Editing an antibody Fv against a polyketide cyclase

The surface this antibody covers combines a glycine-rich turn between strands, nearby loops and an exposed helical face. It belongs to a polyketide cyclase from a Porticoccaceae bacterium, and the sequence shown may be just one domain of that protein. Every structure and change in binding described here is a computer prediction, with no experimental observation behind it.

Target: MAWDIFKKPDRVDWVPGVKHCIFDGEIRTLDFPGVGKIREKILCLDHDRKIIEYSCIETPGNLENHHAKIEIRGNPNNDSCTLVWTVIVSPKELEPFIEQSMLGCLGAINELLTAK

Starting design: VH: DVQLQESGPSLVKPSQTLSLTCSVTGDSISSLGWSWIRKFPGNRLEYMGYVNLDGDAYYNPSLKSRISITRDTSKNQYYLDLNSVTTEDTATYYCANFFGTYWGQGTLVTVSA VL: DIVLTQSPATLSVTPGNSVSLSCRASQSVLRALHWYQQKSHESPRLLIKYNRYLESGIPSRFRGRGRGTRFRLSINSVETEDFGMYFCQQTYDDHPTFGGGTKLEIK

Predicted complex (target, then binder):
């Protein structure tokens, strides 16, 4: 089930190159290859709606704003689901970098869901 | 456009330190992670290591005792130092960004007495 | 280290035919596997990210297949510009590694 990947904020096997995450109940800290140590605040964790929202609050580089949401929408006709991943980031020059990172994660997520 | 150019000696003696510079234009080295990769005779590629945006470096375990990757953000350059070289270190050395979308042209370094 | 084993070492093909190059990982890398091309006297060129996404400017005749430990690069209707070395690379862990390469040459 896709929500099993995201419902525990310290689970990072879906993020390429990240092996370790420390989660204190509010903020997760991880070492992201190519970037360095980042910290993300979990803004919302709603198990009923299967929504996690988070924002990067500390990172190397020039990130000004970051807000992300992952929502898992089930298909009532079968066991499939739709992952909706929305990221708002500034400055806009960071969008290609964020997109490339998201593509890597989507590949890992798909593998985890189909490896059963 | 982001451009990378390797520079340094083309000939180094055994037991010396191989020092290379990658000069980056078209973007700040503080906005990407950066790598060193080498190609041996016989077309084998080896990932040597990378430096993150925060300046921390990560190295191939087989090289860890003798490699250093550093940077100078004021010059927009990053560096490879490889200590105690032998003839087995003869290779074409490439700088590249972490994601592999930008590469330098490569520089052949020969280790010979 | 995650070892990537590419086969065959050399693949001879007549232009117009299709080929498939193999890359096997010593452990699962999920889909964190990428393909590079290197022609003589050139730098490596990224072709496919995460075994699925074509890099900008790469023709659609290149395709990645597989996941986990077994990956293939397909080239439909090989063109003369396609000859050269092909490498897979994994970025699953914090120590990226390359495969040994496959040389694609004219038959």
């Amino acid at each position: 089930m896709a929500w099993d990947i995201f419902k525990k904020p310290d689970r990072v096997d879906w993020v390429p190159g990240v092996k370790h995450c420390i989660f204190d109940g509010e903020i997760r800290t991880l070492d992201f290859p190519g970037v360095g140590k980042i910290r993300e605040k979990i803004l919302c964790l709603d198990h009923d709606r299967k929504i996690i929202e988070y924002s990067c609050i500390e990172t190397p580089g020039n990130l000004e704003n970051h807000h992300a949401k992952i929502e898992i929408r089930g298909n009532p006709n079968n066991d499939s689901c739709t992952l909706v991943w929305t990221v708002i980031v500034s400055p806009k020059e960071l969008e290609p970098f964020i997109e490339q990172s998201m593509l890597g994660c989507l590949g890992a997520i798909n593998e985890l869901l189909t490896a059963k | 456009d982001v451009q990378l150019q390797e520079s340094g000696p083309s000939l180094v003696k055994p037991s010396q330190t191989l020092s290379l510079t990658c000069s980056v234009t078209g973007d700040s080295i503080s906005s990407l992670g950066w790598s060193w990769i080498r190609k041996f005779p016989g077309n084998r590629l080896e990932y040597m290591g990378y430096v993150n945006l925060d300046g921390d470096a990560y190295y191939n375990p087989s090289l860890k005792s003798r490699i250093s990757i550093t940077r100078d953000t004021s010059k927009n350059q990053y560096y490879l130092d490889l200590n105690s070289v032998t003839t087995e270190d003869t290779a074409t050395y490439y700088c590249a960004n972490f994601f592999g979308t930008y590469w330098g042209q490569g520089t052949l370094v020969t280790v010979s007495a | 280290d995650i070892v990537l084993t590419q086969s065959p070492a050399t693949l001879s093909v007549t232009p117009g035919n299709s080929v498939s190059l193999s890359c096997r990982a010593s452990q699962s890398v999920l889909r964190a596997l990428h393909w590079y091309q290197q022609k003589s006297h050139e730098s490596p060129r990224l072709l496919i990210k995460y075994n699925r996404y074509l890099e900008s400017g790469i023709p659609s005749r290149f395709r990645g297949r597989g996941r986990g430990t077994r990956f293939r690069l397909s080239i439909n209707s090989v063109e003369t510009e396609d000859f050269g070395m092909y490498f897979c690379q994994q970025t699953y862990d914090d120590h990226p590694t390359f495969g040994g390469g496959t040389k694609l040459e004219i038959k």

Residues are numbered sequentially along each chain, without a standard antibody scheme. At the start, the heavy-chain loops gather around the target's turn at Pro33 to Gly36 and reach its Pro60 and Phe97. The light chain lies mainly along the target's helix from Gln100 to Glu111. Each round edits the incumbent, the best design so far, and is compared with it.

1. Q: What happens with heavy-chain L32R and F99H plus light-chain L30I? A: The variant scores far below the incumbent. In the starting design, heavy-chain Leu32 in CDR-H1 grazes the target's Gly34, heavy-chain Phe99 in CDR-H3 rests on its Phe97 and Gln100, and light-chain Leu30 in CDR-L1 meets its Ala108 and Glu111. The variant cannot be placed reliably, so its contacts are unknown. Putting charge and polarity into nonpolar positions may be costly, but no edit can be singled out.

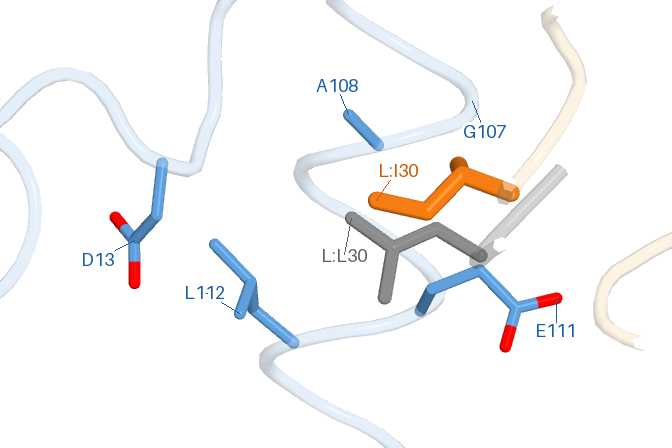
Light-chain L30I is shown near the target's Gly107, Ala108 and Glu111, with the old side chain gray, the new one orange and target residues blue. These views use one predicted model apiece and draw its polar contacts as dashes; the description keeps to bonds found in a majority of the models.

2. Q: What does heavy-chain L32I do alone? A: It scores far above the incumbent and is carried forward. Where leucine only brushes the target's Gly34, isoleucine packs against both Gly34 and Phe97. Branching closer to the backbone probably fits the space between turn and helix better. The neighbours adjust too: heavy-chain Ser31 reaches the target's Phe97, and heavy-chain Asp54 gains a backbone hydrogen bond with its Val35. The predicted gain comes even though Asp54 nears the target's like-charged Asp31 and heavy-chain Tyr50 loosens from its Pro33.

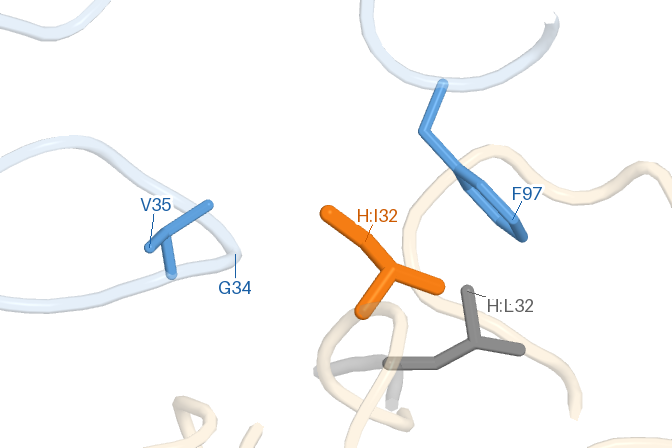
Heavy-chain L32I is shown with the target's Gly34, Val35 and Phe97.

3. Q: How do heavy-chain Y50L and N52L fare with light-chain R31T? A: Together they score far below the incumbent, and no dependable pose emerges. In the incumbent's CDR-H2, Tyr50 skims the target's Pro33 and Gly34, while Asn52 hydrogen-bonds to the Gly34 backbone and lies along Gly34 to Gly36. Light-chain Arg31 touches the target's Gly107 and forms a salt bridge with its Glu111. Leucine cannot supply the amide's hydrogen bond, which is one plausible cost among these changes.

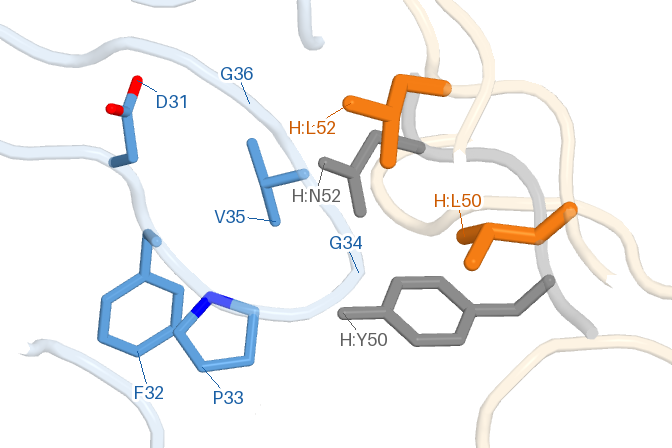
Heavy-chain N52L and Y50L are shown beside the target's Asp31 to Gly36.

4. Q: What comes of heavy-chain F99H with light-chain Y50Q and T91L? A: This set scores far below the incumbent. Heavy-chain Phe99 covers the target's Phe97 and Gln100, light-chain Tyr50 in CDR-L2 covers its Leu103 and Gly104, and light-chain Thr91 in CDR-L3 has no lasting contact. The variant's placement is too uncertain to read. Both rounds containing F99H do badly, which suggests a preference for a nonpolar ring there, although the edit is never tested alone.

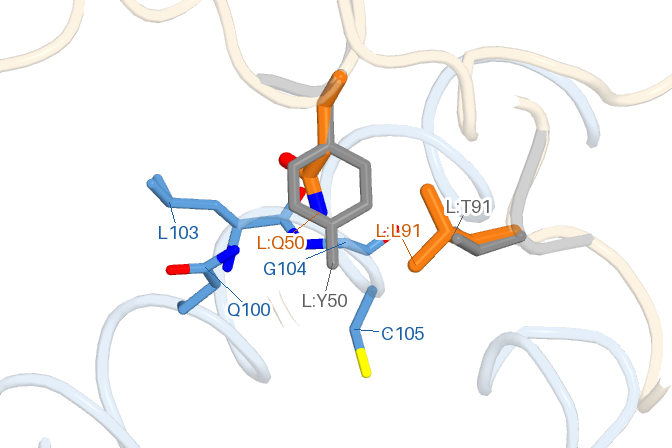
Light-chain Y50Q and T91L are shown with the target's Gln100, Leu103, Gly104 and Cys105, with the variant laid onto the earlier design's pose.

5. Q: Where do heavy-chain S30G and N97Q leave the design? A: They leave it scoring far below the incumbent, with no trustworthy pose. Before the edits, Ser30 in CDR-H1 only skirts the target's Gly61 and Asn62, and Asn97 in CDR-H3 hardly meets its Phe97. Such light contacts do not explain so large a drop. The longer glutamine might disturb the shape of CDR-H3, but that is conjecture.

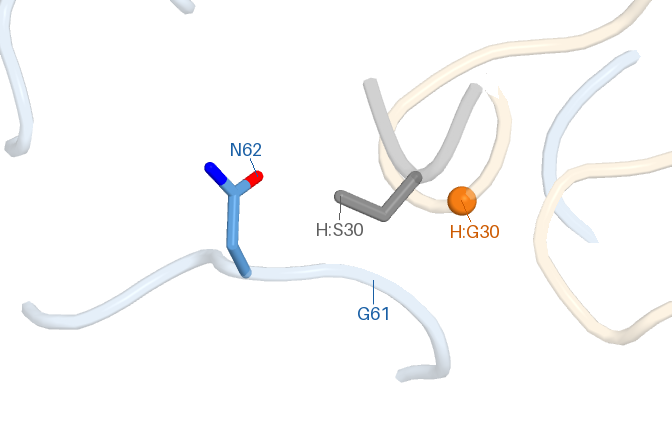
Heavy-chain S30G is shown near the target's Gly61 and Asn62, with the variant laid onto the earlier design's pose.

6. Q: What is the effect of light-chain Y53P and T91Y? A: The pair scores below the incumbent. Tyr53 in CDR-L2 leans on the target's Leu103, and proline keeps no stable contact in its place. At light-chain position 91, where threonine makes no steady contact, tyrosine just reaches the target's Pro16. That glancing touch probably cannot repay the lost cover over Leu103, and proline may also strain the loop.

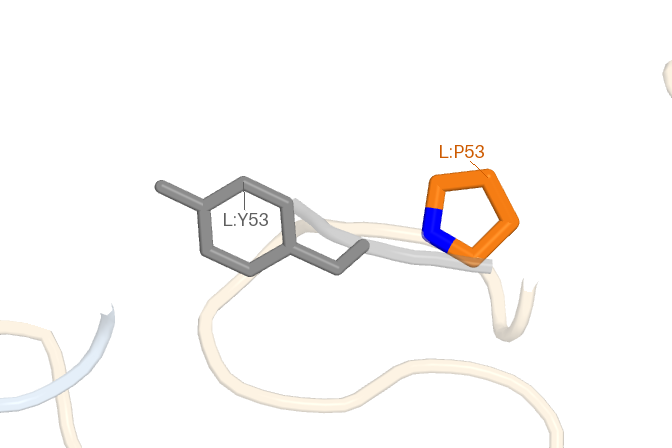
Light-chain Y53P is shown with the old binder laid onto the new pose and no target residue close enough to draw.

7. Q: What follows from heavy-chain D54R and F98Y with light-chain R31Y? A: The result scores far below the incumbent and has no reliable placement. Heavy-chain Asp54 sits near the target's Asp31, so reversing its charge looks attractive, but it also hydrogen-bonds to the backbone of the target's Val35 and Lys37 and touches Pro60. Bulky arginine could upset that arrangement. Meanwhile, heavy-chain Phe98, which lies on the target's Pro33 and Gly34, gains a hydroxyl, and light-chain position 31 gives up the charge that pairs with Glu111. Their shares of the loss are unknown.

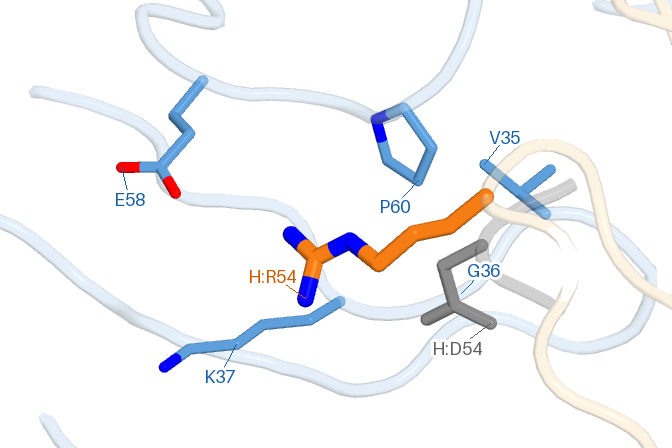
Heavy-chain D54R is shown with the target's Val35, Gly36, Lys37, Glu58 and Pro60.

8. Q: How does heavy-chain S31L perform with light-chain L30I? A: This design scores above the incumbent, and both edits are kept. Heavy-chain Ser31 touches only the target's Phe97, whereas leucine spans Leu94 and Phe97. Light-chain Ile30 stays against the target's Glu111 but lets go of Ala108. Better cover of the hydrophobic helix patch is the likelier source of the gain, though neither edit is isolated. L30I, also present in round 1, is evidently acceptable in this setting.

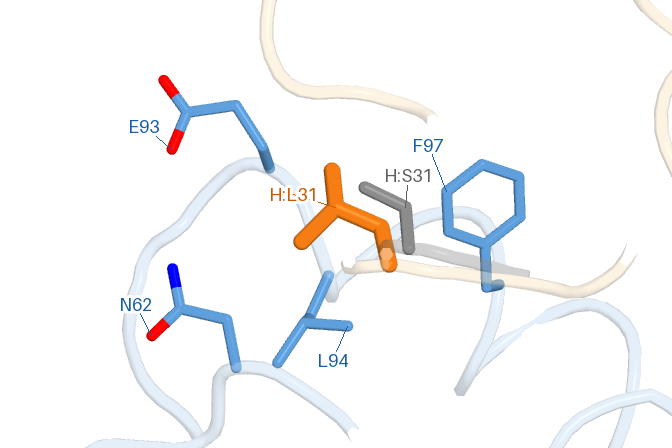
Heavy-chain S31L is shown with the target's Asn62, Glu93, Leu94 and Phe97.

9. Q: What about heavy-chain S30P, L31I and N52F? A: The incumbent scores far above this variant, whose pose is unresolved. Ser30 now shares a backbone hydrogen bond with the target's Asn62, Leu31 covers its Leu94 and Phe97, and Asn52 bonds to its Gly34 backbone. Proline restricts the backbone and lacks an amide hydrogen, isoleucine moves the branch point, and phenylalanine offers bulk without hydrogen bonding. As in round 3, a nonpolar replacement for Asn52 accompanies a large drop, which hints that the amide matters.

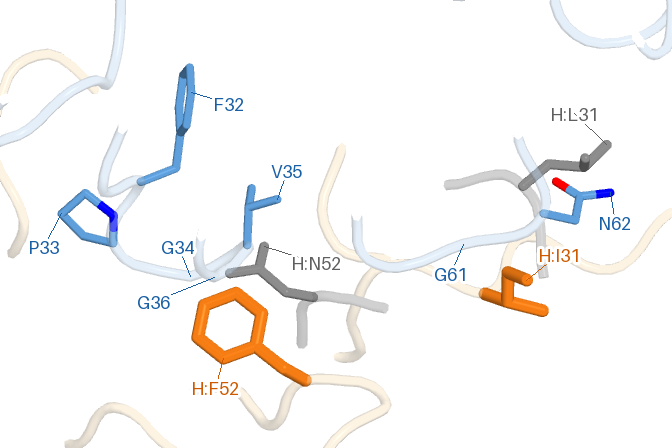
Heavy-chain N52F and L31I are shown with the target's Phe32 to Gly36, Gly61 and Asn62.

10. Q: How do heavy-chain G33I and light-chain Y53T turn out? A: They score far below the incumbent, and the complex cannot be modelled with confidence. Heavy-chain Gly33 makes a backbone hydrogen bond with the target's Gly34, a close approach that may leave no room for a branched side chain. Light-chain Tyr53 rests on the target's Leu103, which the shorter threonine may struggle to reach. Either edit could contribute.

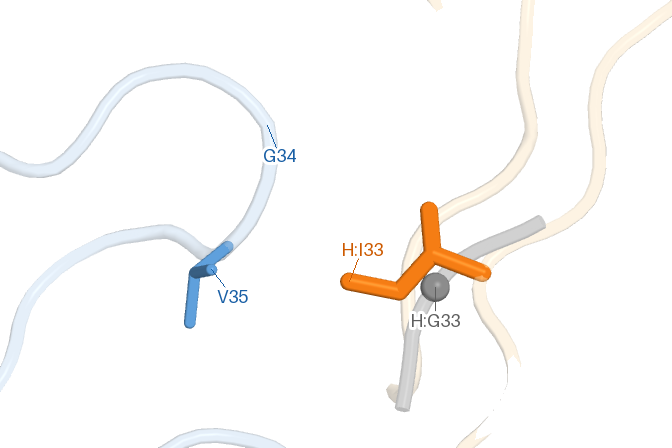
Heavy-chain G33I is shown next to the target's Gly34 and Val35.

11. Q: What do heavy-chain S30N and light-chain R31N and E55N bring? A: The combination scores above the incumbent and replaces it. Heavy-chain Asn30 keeps serine's backbone bond with the target's Asn62. Light-chain Arg31, by now resting on the target's Asn110, gives way to an asparagine that hydrogen-bonds to the Leu103 backbone and touches Gly107. Light-chain position 55 in CDR-L2 has no steady contact either way, while light-chain Tyr50 gains contact with the target's Gln100. A short amide anchored to the helix may help, but the credit belongs to the set.

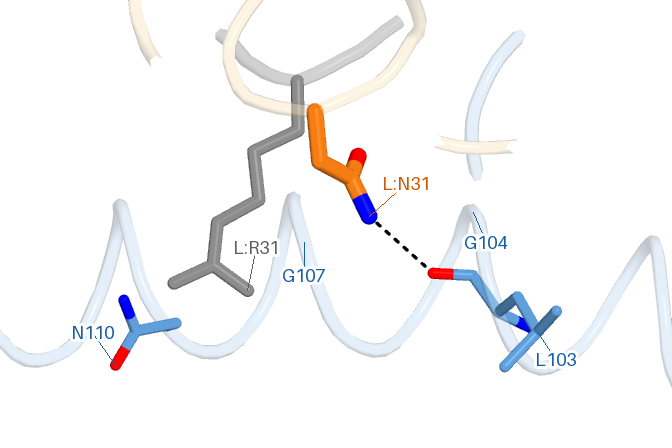
Light-chain R31N is shown with the target's Leu103, Gly104, Gly107 and Asn110.

12. Q: What results from heavy-chain S28D and light-chain Y50T? A: The variant scores about level with the incumbent, which stays. Heavy-chain position 28 in CDR-H1 trades contact with the target's Glu93 for a hydrogen bond to its Asn62. Light-chain Thr50 retains only Leu103 from tyrosine's spread across the target's Gln100, Leu103 and Gly104. Heavy-chain Leu31 also leaves the target's Phe97, and heavy-chain Asp54 loses its backbone bond with Val35. The new bond may offset these losses.

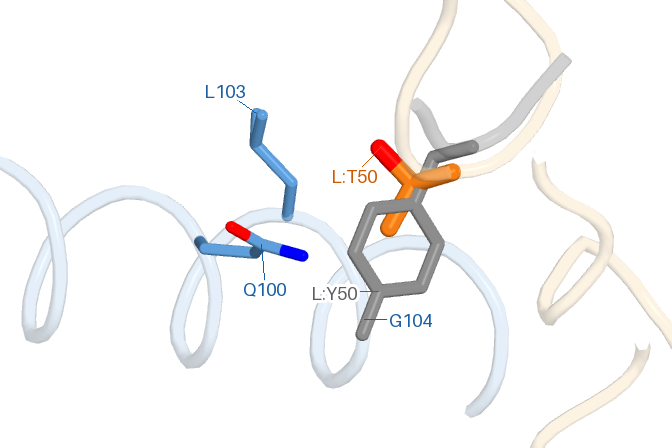
Light-chain Y50T is shown with the target's Gln100, Leu103 and Gly104.

13. Q: What does light-chain Y53H do by itself? A: It scores about even with the incumbent and is not adopted. Histidine lies against the target's Leu103 just as tyrosine does. A smaller flat ring seems sufficient here, whereas the proline and threonine variants, each carrying another edit, fare worse.

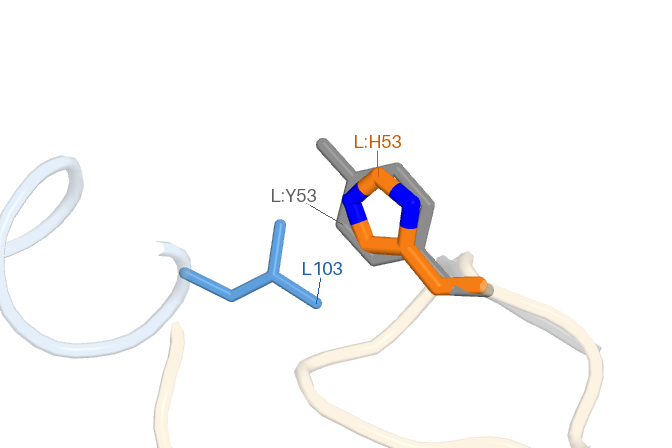
Light-chain Y53H is shown beside the target's Leu103.

14. Q: And if light-chain Y53H is paired with heavy-chain G100L? A: The pair scores above the incumbent, and both edits go forward. Light-chain position 53 again keeps its contact with the target's Leu103. Since Y53H alone changes little, the gain points to G100L, by itself or in concert with the histidine. Yet neither glycine nor leucine at this CDR-H3 position steadily touches the target. Leucine may act indirectly by settling the loop or the pairing of the chains, and light-chain framework Lys49 does gain a salt bridge with the target's Glu99.

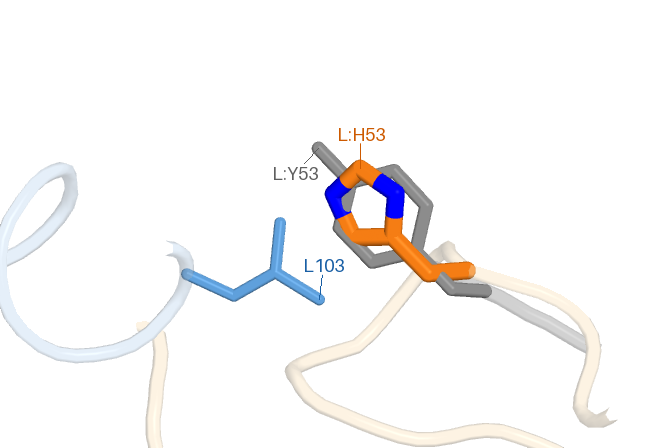
Light-chain Y53H is shown with the target's Leu103.

15. Q: What changes with heavy-chain N30G and L31F? A: The design scores roughly the same as the incumbent, so neither edit is kept. Gly30 preserves the backbone bond with the target's Asn62, suggesting that this bond needs no particular side chain and that glycine alone may not explain round 5. Phe31 keeps leucine's contacts with the target's Asn62, Glu93, Leu94 and Phe97 and adds Pro91. Light-chain Lys49, however, loses its salt bridge with Glu99, which may cancel any benefit.

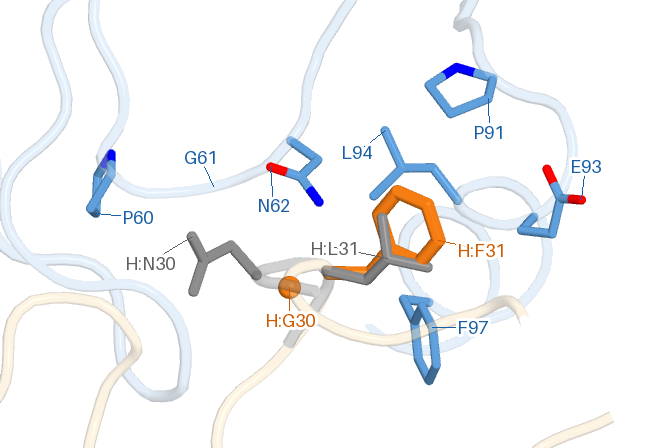
Heavy-chain L31F and N30G are shown with the target's Pro60 to Asn62, Pro91, Glu93, Leu94 and Phe97.

The best design overall comes from round 14. It carries heavy-chain S30N, S31L, L32I and G100L with light-chain L30I, R31N, Y53H and E55N. It scores far above the starting design, and its interface is predicted with confidence.

Final design: VH: DVQLQESGPSLVKPSQTLSLTCSVTGDSINLIGWSWIRKFPGNRLEYMGYVNLDGDAYYNPSLKSRISITRDTSKNQYYLDLNSVTTEDTATYYCANFFLTYWGQGTLVTVSA VL: DIVLTQSPATLSVTPGNSVSLSCRASQSVINALHWYQQKSHESPRLLIKYNRHLNSGIPSRFRGRGRGTRFRLSINSVETEDFGMYFCQQTYDDHPTFGGGTKLEIK

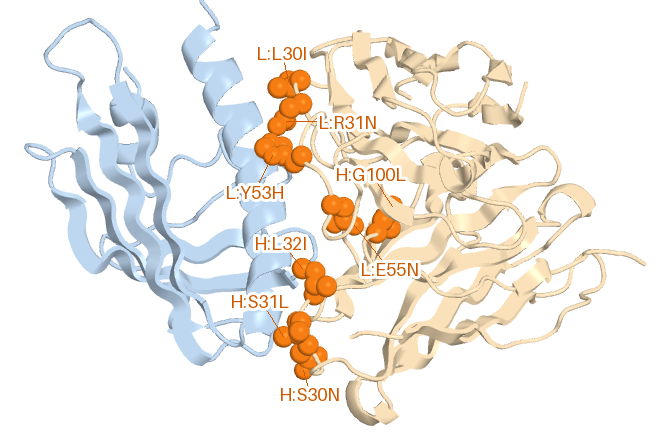
The whole final complex is shown with the target pale blue, the binder pale orange and the side chains that differ from the start as orange spheres.

At the target's turn, Pro33 to Gly36, the predictions favor a close approach with hydrogen bonds to the backbone. Heavy-chain Gly33, Asn52, Leu53 and Asp54 supply these, with heavy-chain Phe98 alongside. Around the target's Leu94 and Phe97, they favor well-fitted hydrophobic side chains: isoleucine at heavy-chain 32, the clearest single gain, leucine or phenylalanine at 31, and phenylalanine at 99.

Along the target's helix, the favored design places rings from light-chain 50 and 53 over Leu103, bonds a short amide at light-chain 31 to the backbone and sets light-chain Ile30 against Gly107 and Glu111. Light-chain Lys49 and Asp94 form salt bridges with the target's Glu99 and Lys19. Leucine is preferred to glycine at heavy-chain 100, despite making no steady contact.

The predictions argue against bulk at heavy-chain 33, nonpolar replacements for heavy-chain Asn52, arginine at heavy-chain 32 or 54, histidine at heavy-chain 99 and loss of the ring at light-chain 53. Each of these warnings rests on combined edits, so each remains tentative.